# Mutating a minibinder against a Chloroflexota phosphatase

The target is a serine/threonine-protein phosphatase from a Chloroflexota bacterium.

Target sequence: MGCTVTAALIQNDQAYIANVGDSRTYLLRNGDLKPITKDHSLVARLVEAKQIEPDDVYSHPQRNLIYRSLGAGHKTVEVDVFHETLHPGDILLLCSDGLWEMVRREDLLRTLSDKGNLQKISDTLIDLANANGGEDNITAIVVHVSAH

Starting binder: QRLEIAFASNNPLHAEDLEEMRETIREVVRKLFAAAGKSPSRTRRIIRRAERAIRRAQENGVNFGFFDDDDDDDDGSATAENGTGFVFDIHKRR

Predicted structure:
Amino acid sequence: MGCTVTAALIQNDQAYIANVGDSRTYLLRNGDLKPITKDHSLVARLVEAKQIEPDDVYSHPQRNLIYRSLGAGHKTVEVDVFHETLHPGDILLLCSDGLWEMVRREDLLRTLSDKGNLQKISDTLIDLANANGGEDNITAIVVHVSAH
Amino acid sequence: QRLEIAFASNNPLHAEDLEEMRETIREVVRKLFAAAGKSPSRTRRIIRRAERAIRRAQENGVNFGFFDDDDDDDDGSATAENGTGFVFDIHKRR
Repeated sequence: MGCTVTAALIQNDQAYIANVGDSRTYLLRNGDLKPITKDHSLVARLVEAKQIEPDDVYSHPQRNLIYRSLGAGHKTVEVDVFHETLHPGDILLLCSDGLWEMVRREDLLRTLSDKGNLQKISDTLIDLANANGGEDNITAIVVHVSAH
Repeated sequence: QRLEIAFASNNPLHAEDLEEMRETIREVVRKLFAAAGKSPSRTRRIIRRAERAIRRAQENGVNFGFFDDDDDDDDGSATAENGTGFVFDIHKRR
């Protein structure tokens, strides 16, 4: 059993984002919600190991299977790093797969765009995941960037 | 810039996962701080702070943590205006 991580180091307007596994960090900017991180997937590993061609990922029977080997020395764990320059008004969402599997992109966008209290937004995401049958490891961290 | 941060979680983290989580966070912090151009001595200091944040998260039964550069025992729903802020979500795979 291994660990999945999404993390952000933020210095002023610079964000450095790390990912291990299938947790995600999203950026909401100007009404557009996009993932910054890329999932560690089995099909991505198969392409890297030259077991399948890049085009085969769309038809692979296990294309949604997340790479699960974590914590066993550096050869089996990869930490991906991403860099973003943040703008006032940006929202980052760091979340576990228990959230994004149960709350799809449109509901994520709608909830994160709510003008309400940031803690209420976070709690709403958990409530939505639970309402859709989620019972395990649901985490949401919402970061709102504002001008000084 | 100013950051406002909110956290919500459904499940507590079990204490038996602490060592694996600590090792993973060390590697994450090393990679992030190398990408940000931070010195090895600053990286070691932040790793120790991250390890404390994980311990606090487990004591509080959550899978996440926060710290900023200048406060070593605040629980972390704070504004990060003093330089480096670090947030993380970590959990075991289901």

All structures and binding outcomes here were computed, and none was measured.

## 1. Lys31 to Phe, Val87 to Ser

The binder's helical Lys31 touched target Val79, while its strand residue Val87 paired backbones with target Ala8 and packed against Leu94. With both mutations applied, predicted binding was reduced.

Phe31 added target Val81, but the binder shifted, and Ser87 traded its strand pairing for hydrogen bonds to target Leu118 and Ser122. Losing a hydrophobic strand anchor may have outweighed those gains.

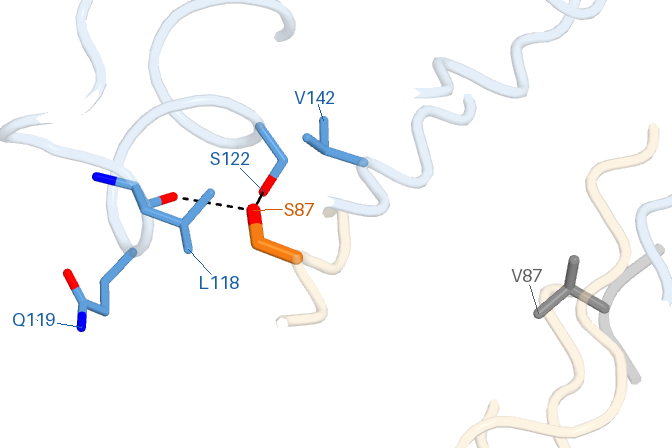
Val87 to Ser near target Leu118 and Ser122, old binder laid onto the new pose, with the old side chain gray, the new orange and target residues blue. Throughout, dashed lines are the polar contacts of just the one model drawn; some don't hold up in repeat predictions, and the text doesn't count them.

## 2. Leu32 to Glu, Ile90 to Leu

Binder Leu32 filled a target patch formed by Ala7, Leu9, Tyr16, Ile17, Ala18 and Val81. On a binder strand, Ile90 touched target Cys3 and Val5. The model expected binding to fall.

Glu32 kept only Val81, and Leu90 only Cys3. A carboxylate suits such a greasy patch poorly, making Glu32 the likelier culprit.

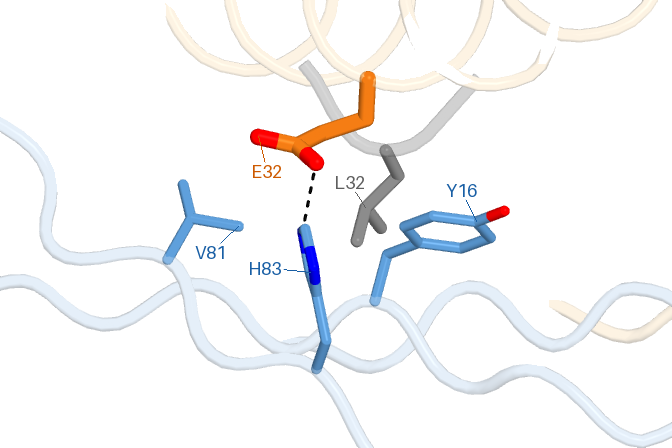
Leu32 to Glu near target Tyr16 and Val81, old binder laid onto the new pose.

## 3. Ala8 to Val, Phe33 to Tyr

In the binder's first strand, Ala8 lay against target Ser122 and Ile126 and paired with Ala140. The helical Phe33 touched target Leu9. Predicted binding stayed about where it was.

Both replacements kept those contacts, and Val8 also packed against Ala140. These modest enlargements seemed tolerated, but were not carried forward.

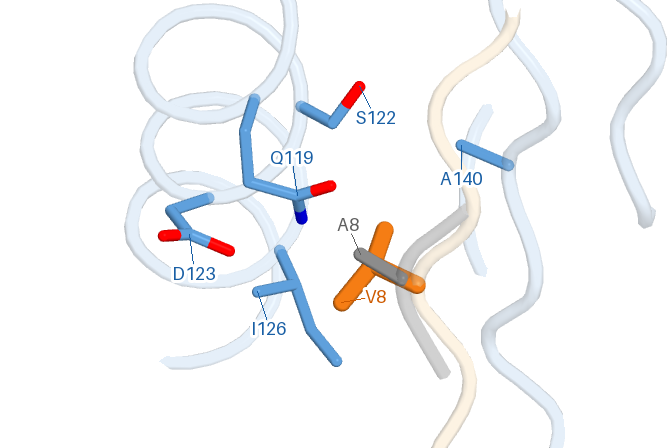
Ala8 to Val beside target Ser122, Ile126 and Ala140.

## 4. Asn10 to Gln, Gly85 to Ala

Both sites were on binder strands. Asn10 hydrogen-bonded to target Asn130 and paired with Ile138, while Gly85 paired with target Ile10. This variant was predicted to outperform the start and became the running best.

Both sites kept the same partners, so the contacts do not explain the gain. Alanine may have steadied its strand, being less flexible than glycine.

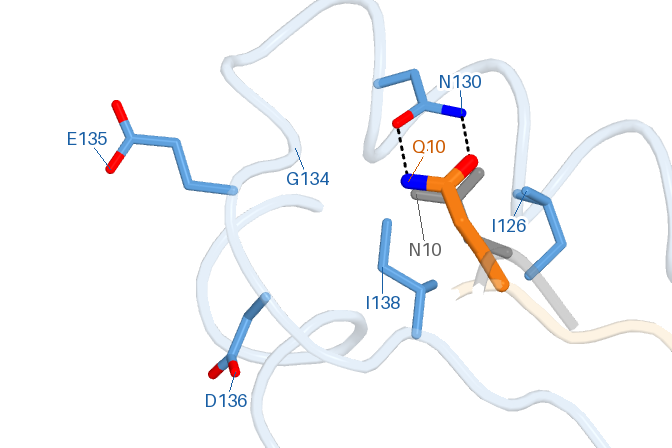
Asn10 to Gln beside target Asn130 and Ile138.

## 5. Asn63 to Gln, Thr84 to Asn

On the binder's strands, Asn63 only grazed target Asn137 and Thr139, and Thr84 only grazed target Leu9, Ile10 and Gln11. The computed verdict was improved binding, and both mutations were kept.

Gln63 packed against target Thr139 and Ile141 and hydrogen-bonded to the Ala140 backbone, while Asn84 bonded to the target's Asn12 backbone. Either amide could have helped by turning a marginal contact into a specific one.

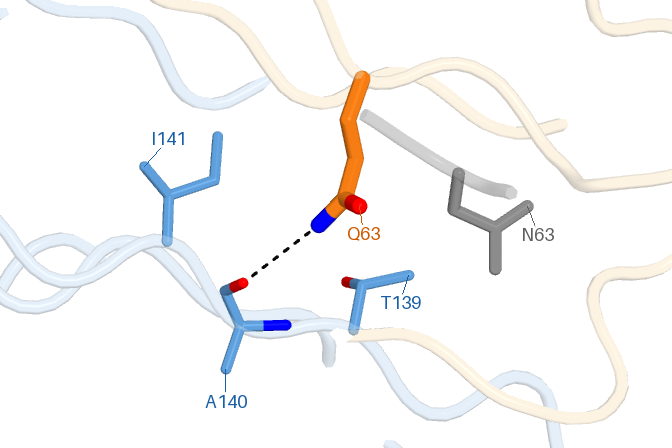
Asn63 to Gln by target Thr139, Ala140 and Ile141, old binder laid onto the new pose.

## 6. Gln63 to Lys, Phe86 to Gly

Binder Gln63 held the contacts just described, and the strand residue Phe86 covered target Ala7, Ala8 and Leu9. With these mutations, modelled binding was greatly reduced.

Lys63 found no stable partner, and Gly86 paired with target Ala140 and Val142 instead, suggesting a displaced strand. Losing the amide's bond and the ring's packing probably both hurt.

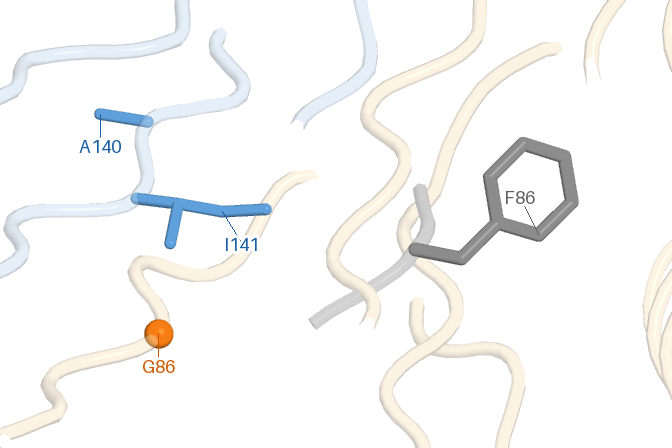
Phe86 to Gly near target Ala140 and Ile141, old binder laid onto the new pose.

## 7. Arg93 to Phe, Arg94 to Phe

In the binder's tail, Arg93 paired with target Gly2 and formed salt bridges with Asp22 and Asp97. Arg94 only brushed target Met1. The model expected weaker binding.

Phe93 kept the pairing and packed against target residues including Cys3, Ile66 and Ser69, while Phe94 rested on Met1. The added packing apparently could not replace a positive charge beside those aspartates.

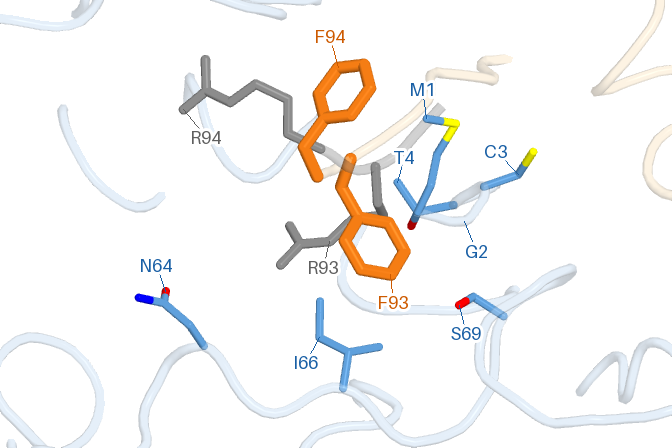
Arg93 to Phe and Arg94 to Phe near target Met1, Cys3, Ile66 and Ser69.

## 8. Met21 to Asn, Glu27 to Arg

Along the binder's helix, Met21 touched target Cys3, and Glu27 lay against target Val77 and Val79. Predicted binding went down sharply.

Asn21 scarcely reached Cys3, and Arg27 left both valines for target Thr76. Weaker seating of the helix at both points was a plausible cause.

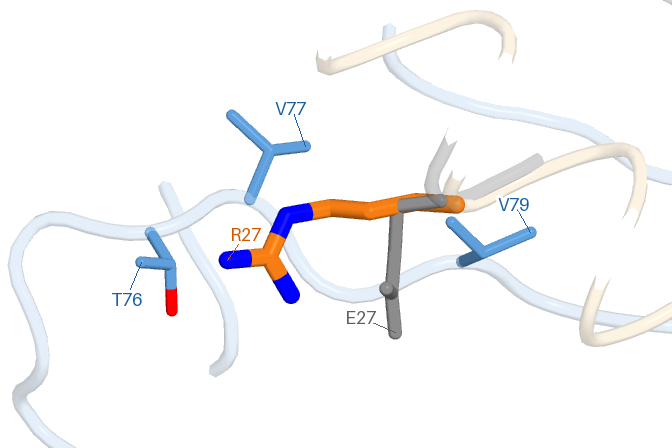
Glu27 to Arg near target Thr76, Val77 and Val79.

## 9. Pro12 to Trp, Met21 to Ser

The binder's loop residue Pro12 barely reached target Asn137, and Met21 rested on target Cys3. The variant was predicted to fall far short of the running best.

The binder adopted a different pose, with both Trp12 and Ser21 against Cys3. Replacing a rigid proline or shortening the methionine could each have unsettled the original arrangement.

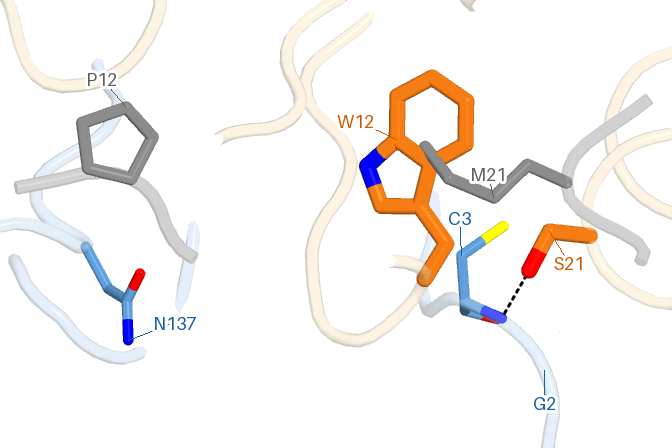
Pro12 to Trp and Met21 to Ser near target Gly2, Cys3 and Asn137.

## 10. Leu13 to Phe, Ala36 to Asn

Leu13, in a binder loop, skimmed target Asp136 and Asn137, while the helical Ala36 touched target Tyr16. The model's verdict was reduced binding.

Phe13 made no lasting contact. Asn36 still met Tyr16, but binder Leu32 lost target Ala7, so a residue larger than alanine may have nudged the helix.

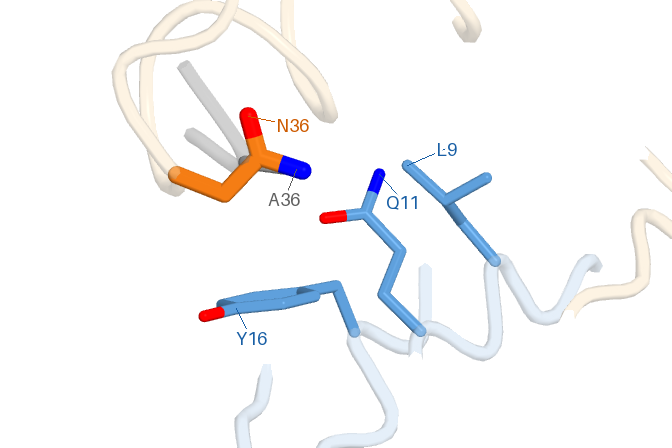
Ala36 to Asn near target Leu9, Gln11 and Tyr16.

## 11. Leu32 to Phe, Ala85 to Ile

Binder Leu32 occupied the hydrophobic patch around target Leu9 and Tyr16, and Ala85 paired with target Ile10. With both enlarged, binding was predicted to be much weaker.

Phe32 added target Ala8 and Ile85 kept its pairing, but binder Val28 lost target Val5, and Asn84 lost its bond to target Asn12. The extra bulk probably displaced these neighbours.

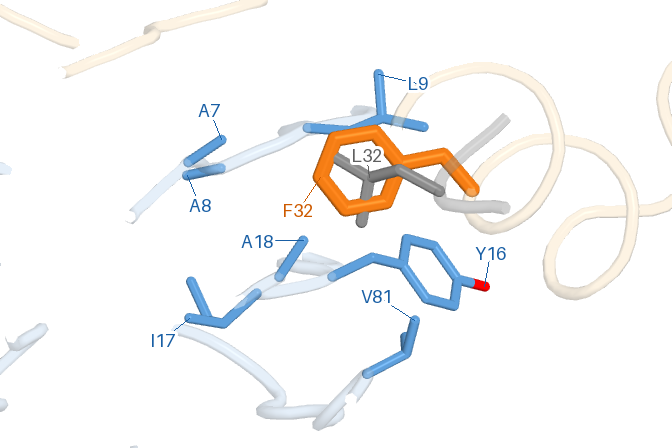
Leu32 to Phe among target Ala7, Leu9, Tyr16 and Ala18.

## 12. Asn11 to Ser, Ile90 to Glu

The binder's loop residue Asn11 lightly touched target Asp136 and Asn137, and Ile90 packed against target Val5. The model expected binding to fall steeply.

Ser11 gained a hydrogen bond to Asn137, but Glu90 abandoned Val5, and binder Glu20 and Thr24 lost target Cys3. Placing a charge at a hydrophobic contact was the likelier problem.

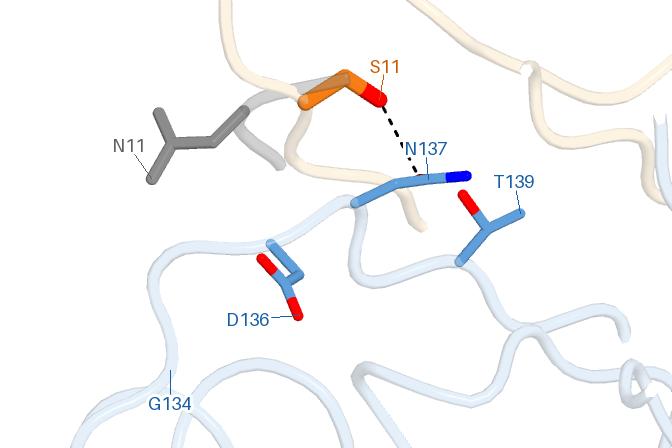
Asn11 to Ser near target Asp136 and Asn137.

## 13. Thr24 to Trp, Phe88 to Thr

Thr24 on the binder's helix touched target Cys3, and Phe88 on its strand touched target Ala7. Computed binding dropped a long way.

Trp24 left Cys3 for target Leu70, Gly71, Lys75 and Val77. Thr88 kept Ala7, but binder Phe86 and Asp89 lost packing. The indole may have been too big for its site, and threonine too small to support the strand.

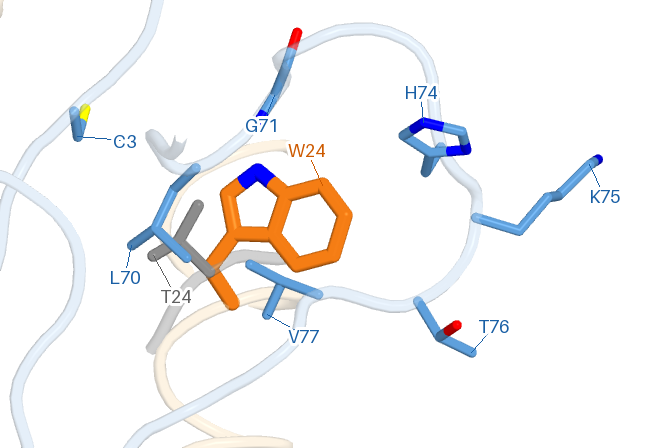
Thr24 to Trp near target Cys3, Leu70, Lys75 and Val77.

## 14. Leu13 to Glu, Ile90 to Val

Binder Leu13 sat at the fringe of target Asp136 and Asn137, and Ile90 rested on target Val5. This pair was predicted to beat the running best and was carried forward.

Glu13 had no regular target partner. Val90 kept Val5, which binder Thr24 and Ile25 now also reached, and Thr24 added target Val20. The smaller valine may have let the helix settle closer, though putting a charge on the loop could also have helped.

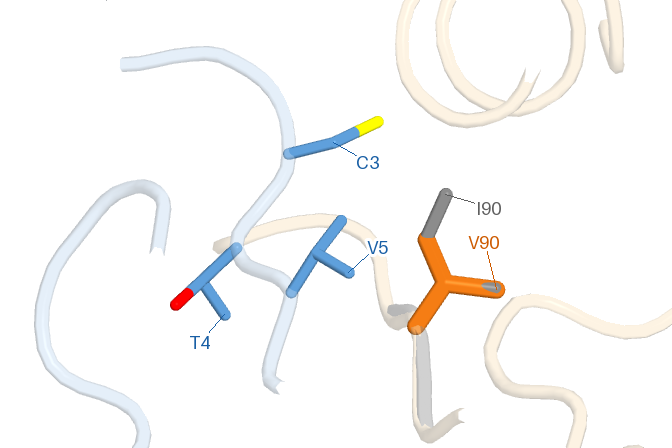
Ile90 to Val beside target Cys3, Thr4 and Val5.

## 15. Ala8 to Pro, Asn84 to Thr

Binder Ala8 paired with target Ala140 and touched Ser122 and Ile126, while Asn84 bonded to the target's Asn12 backbone. The predicted verdict was greatly reduced binding.

Pro8 still touched Ile126 and Ala140 but lost the pairing, and binder Gln10 lost its own with target Ile138. Thr84 traded its hydrogen bond for contact with target Leu9. Proline has no backbone NH to donate, which likely interrupted the shared sheet.

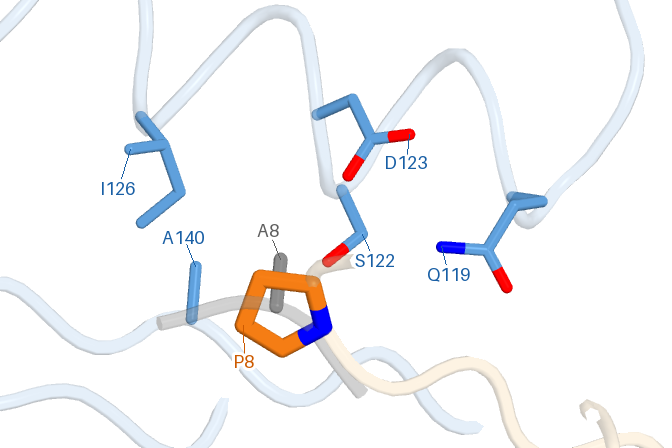
Ala8 to Pro near target Ser122, Ile126 and Ala140.

## 16. Glu4 to Gln, Ala8 to Pro

In the binder's first strand, Glu4 paired with target His144 and touched Leu118, and Ala8 paired with target Ala140. With these mutations applied, expected binding was far lower.

Gln4 kept its pairing but lost Leu118. The backbone bonds at binder positions 8 and 10 vanished again, pointing to proline, although it was never tested alone.

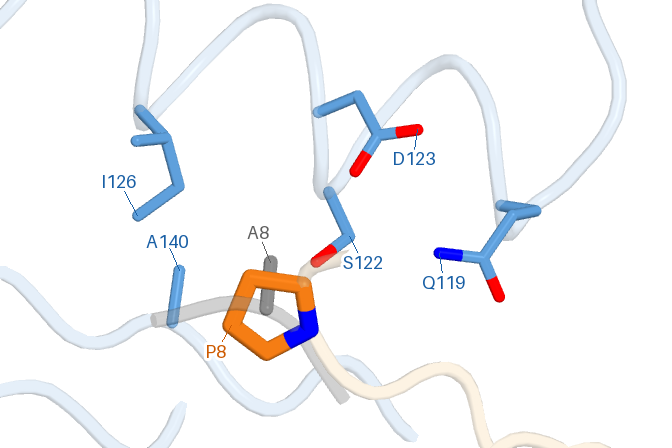
Ala8 to Pro in this variant, with target Gln119, Asp123 and Ala140.

## 17. Glu27 to Val, Ala36 to Tyr

On the binder's helix, Glu27 lay across target Val77 and Val79, and Ala36 met target Tyr16. The model expected a large fall in binding.

Val27 hardly reached either valine. Tyr36 stayed on Tyr16, but binder Thr24, Ile25 and Leu32 each lost a contact. As with Asn36, added bulk may have lifted the helix.

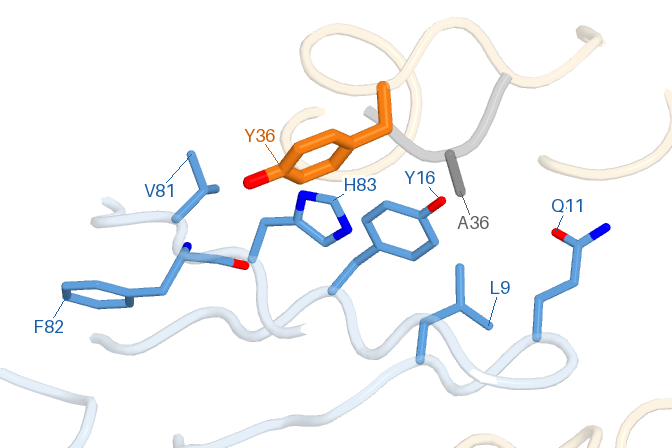
Ala36 to Tyr near target Leu9, Tyr16 and Val81.

## 18. Glu4 to Asp, His91 to Asp

Binder Glu4 touched target Leu118, while the strand residue His91 paired with target Thr4 and packed against Thr4, Ser96 and Asn137. Predicted binding went down markedly.

Both aspartates kept their backbone pairing, but Asp4 lost Leu118. Asp91 gained a hydrogen bond to Asn137 yet sat close to target Asp97, so charge repulsion probably contributed.

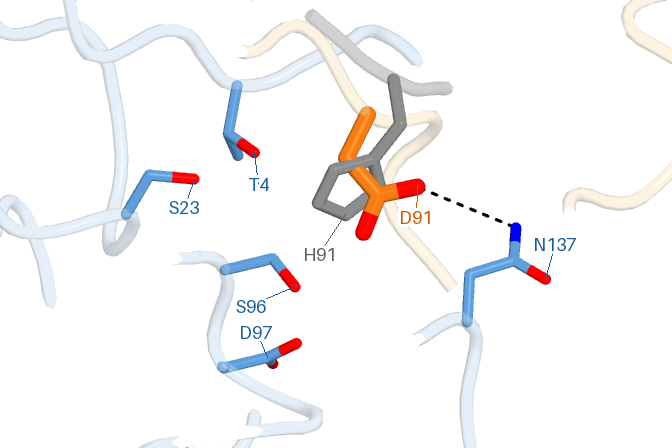
His91 to Asp near target Thr4, Ser96, Asp97 and Asn137.

## What this target wants from a binder

Variant 14 was the best overall, with a confidently modelled interface and far better predicted binding than the start. It carried Asn10 to Gln, Leu13 to Glu, Asn63 to Gln, Thr84 to Asn, Gly85 to Ala and Ile90 to Val.

Final binder: QRLEIAFASQNPEHAEDLEEMRETIREVVRKLFAAAGKSPSRTRRIIRRAERAIRRAQENGVQFGFFDDDDDDDDGSATAENGNAFVFDVHKRR

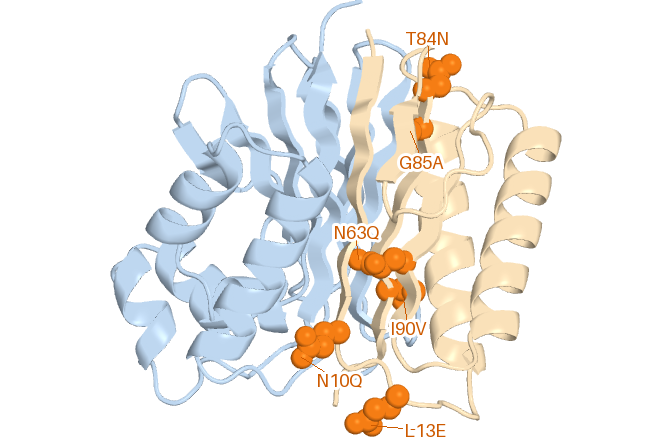
The final complex, with the target pale blue, the binder pale orange and side chains that differ from the start as orange spheres.

Mutations always came in pairs, so preferences at single positions are inferences. The predictions favored two unbroken binder strands, with positions 2 to 10 pairing along target Ile138 to Ser146, and positions 83 to 93 along target Gly2 to Asn12. These strands did best with alanine or valine at 8, alanine at 85, phenylalanine at 86 and 88, and valine at 87 and 90. Amides at 10, 63 and 84 supplied hydrogen bonds, and arginine at 93 complemented target Asp22.

On the binder's helix, the predictions favored a close fit, with Met21 and Thr24 at target Cys3, Glu27 across target Val77 and Val79, Leu32 in the hydrophobic patch, and a small Ala36 against target Tyr16.

They argued against proline at binder position 8, glycine at 86, acids at 32, 90 or 91, and extra bulk at 24, 32 or 36. New contacts tended not to pay off when they cost strand pairing or helix packing.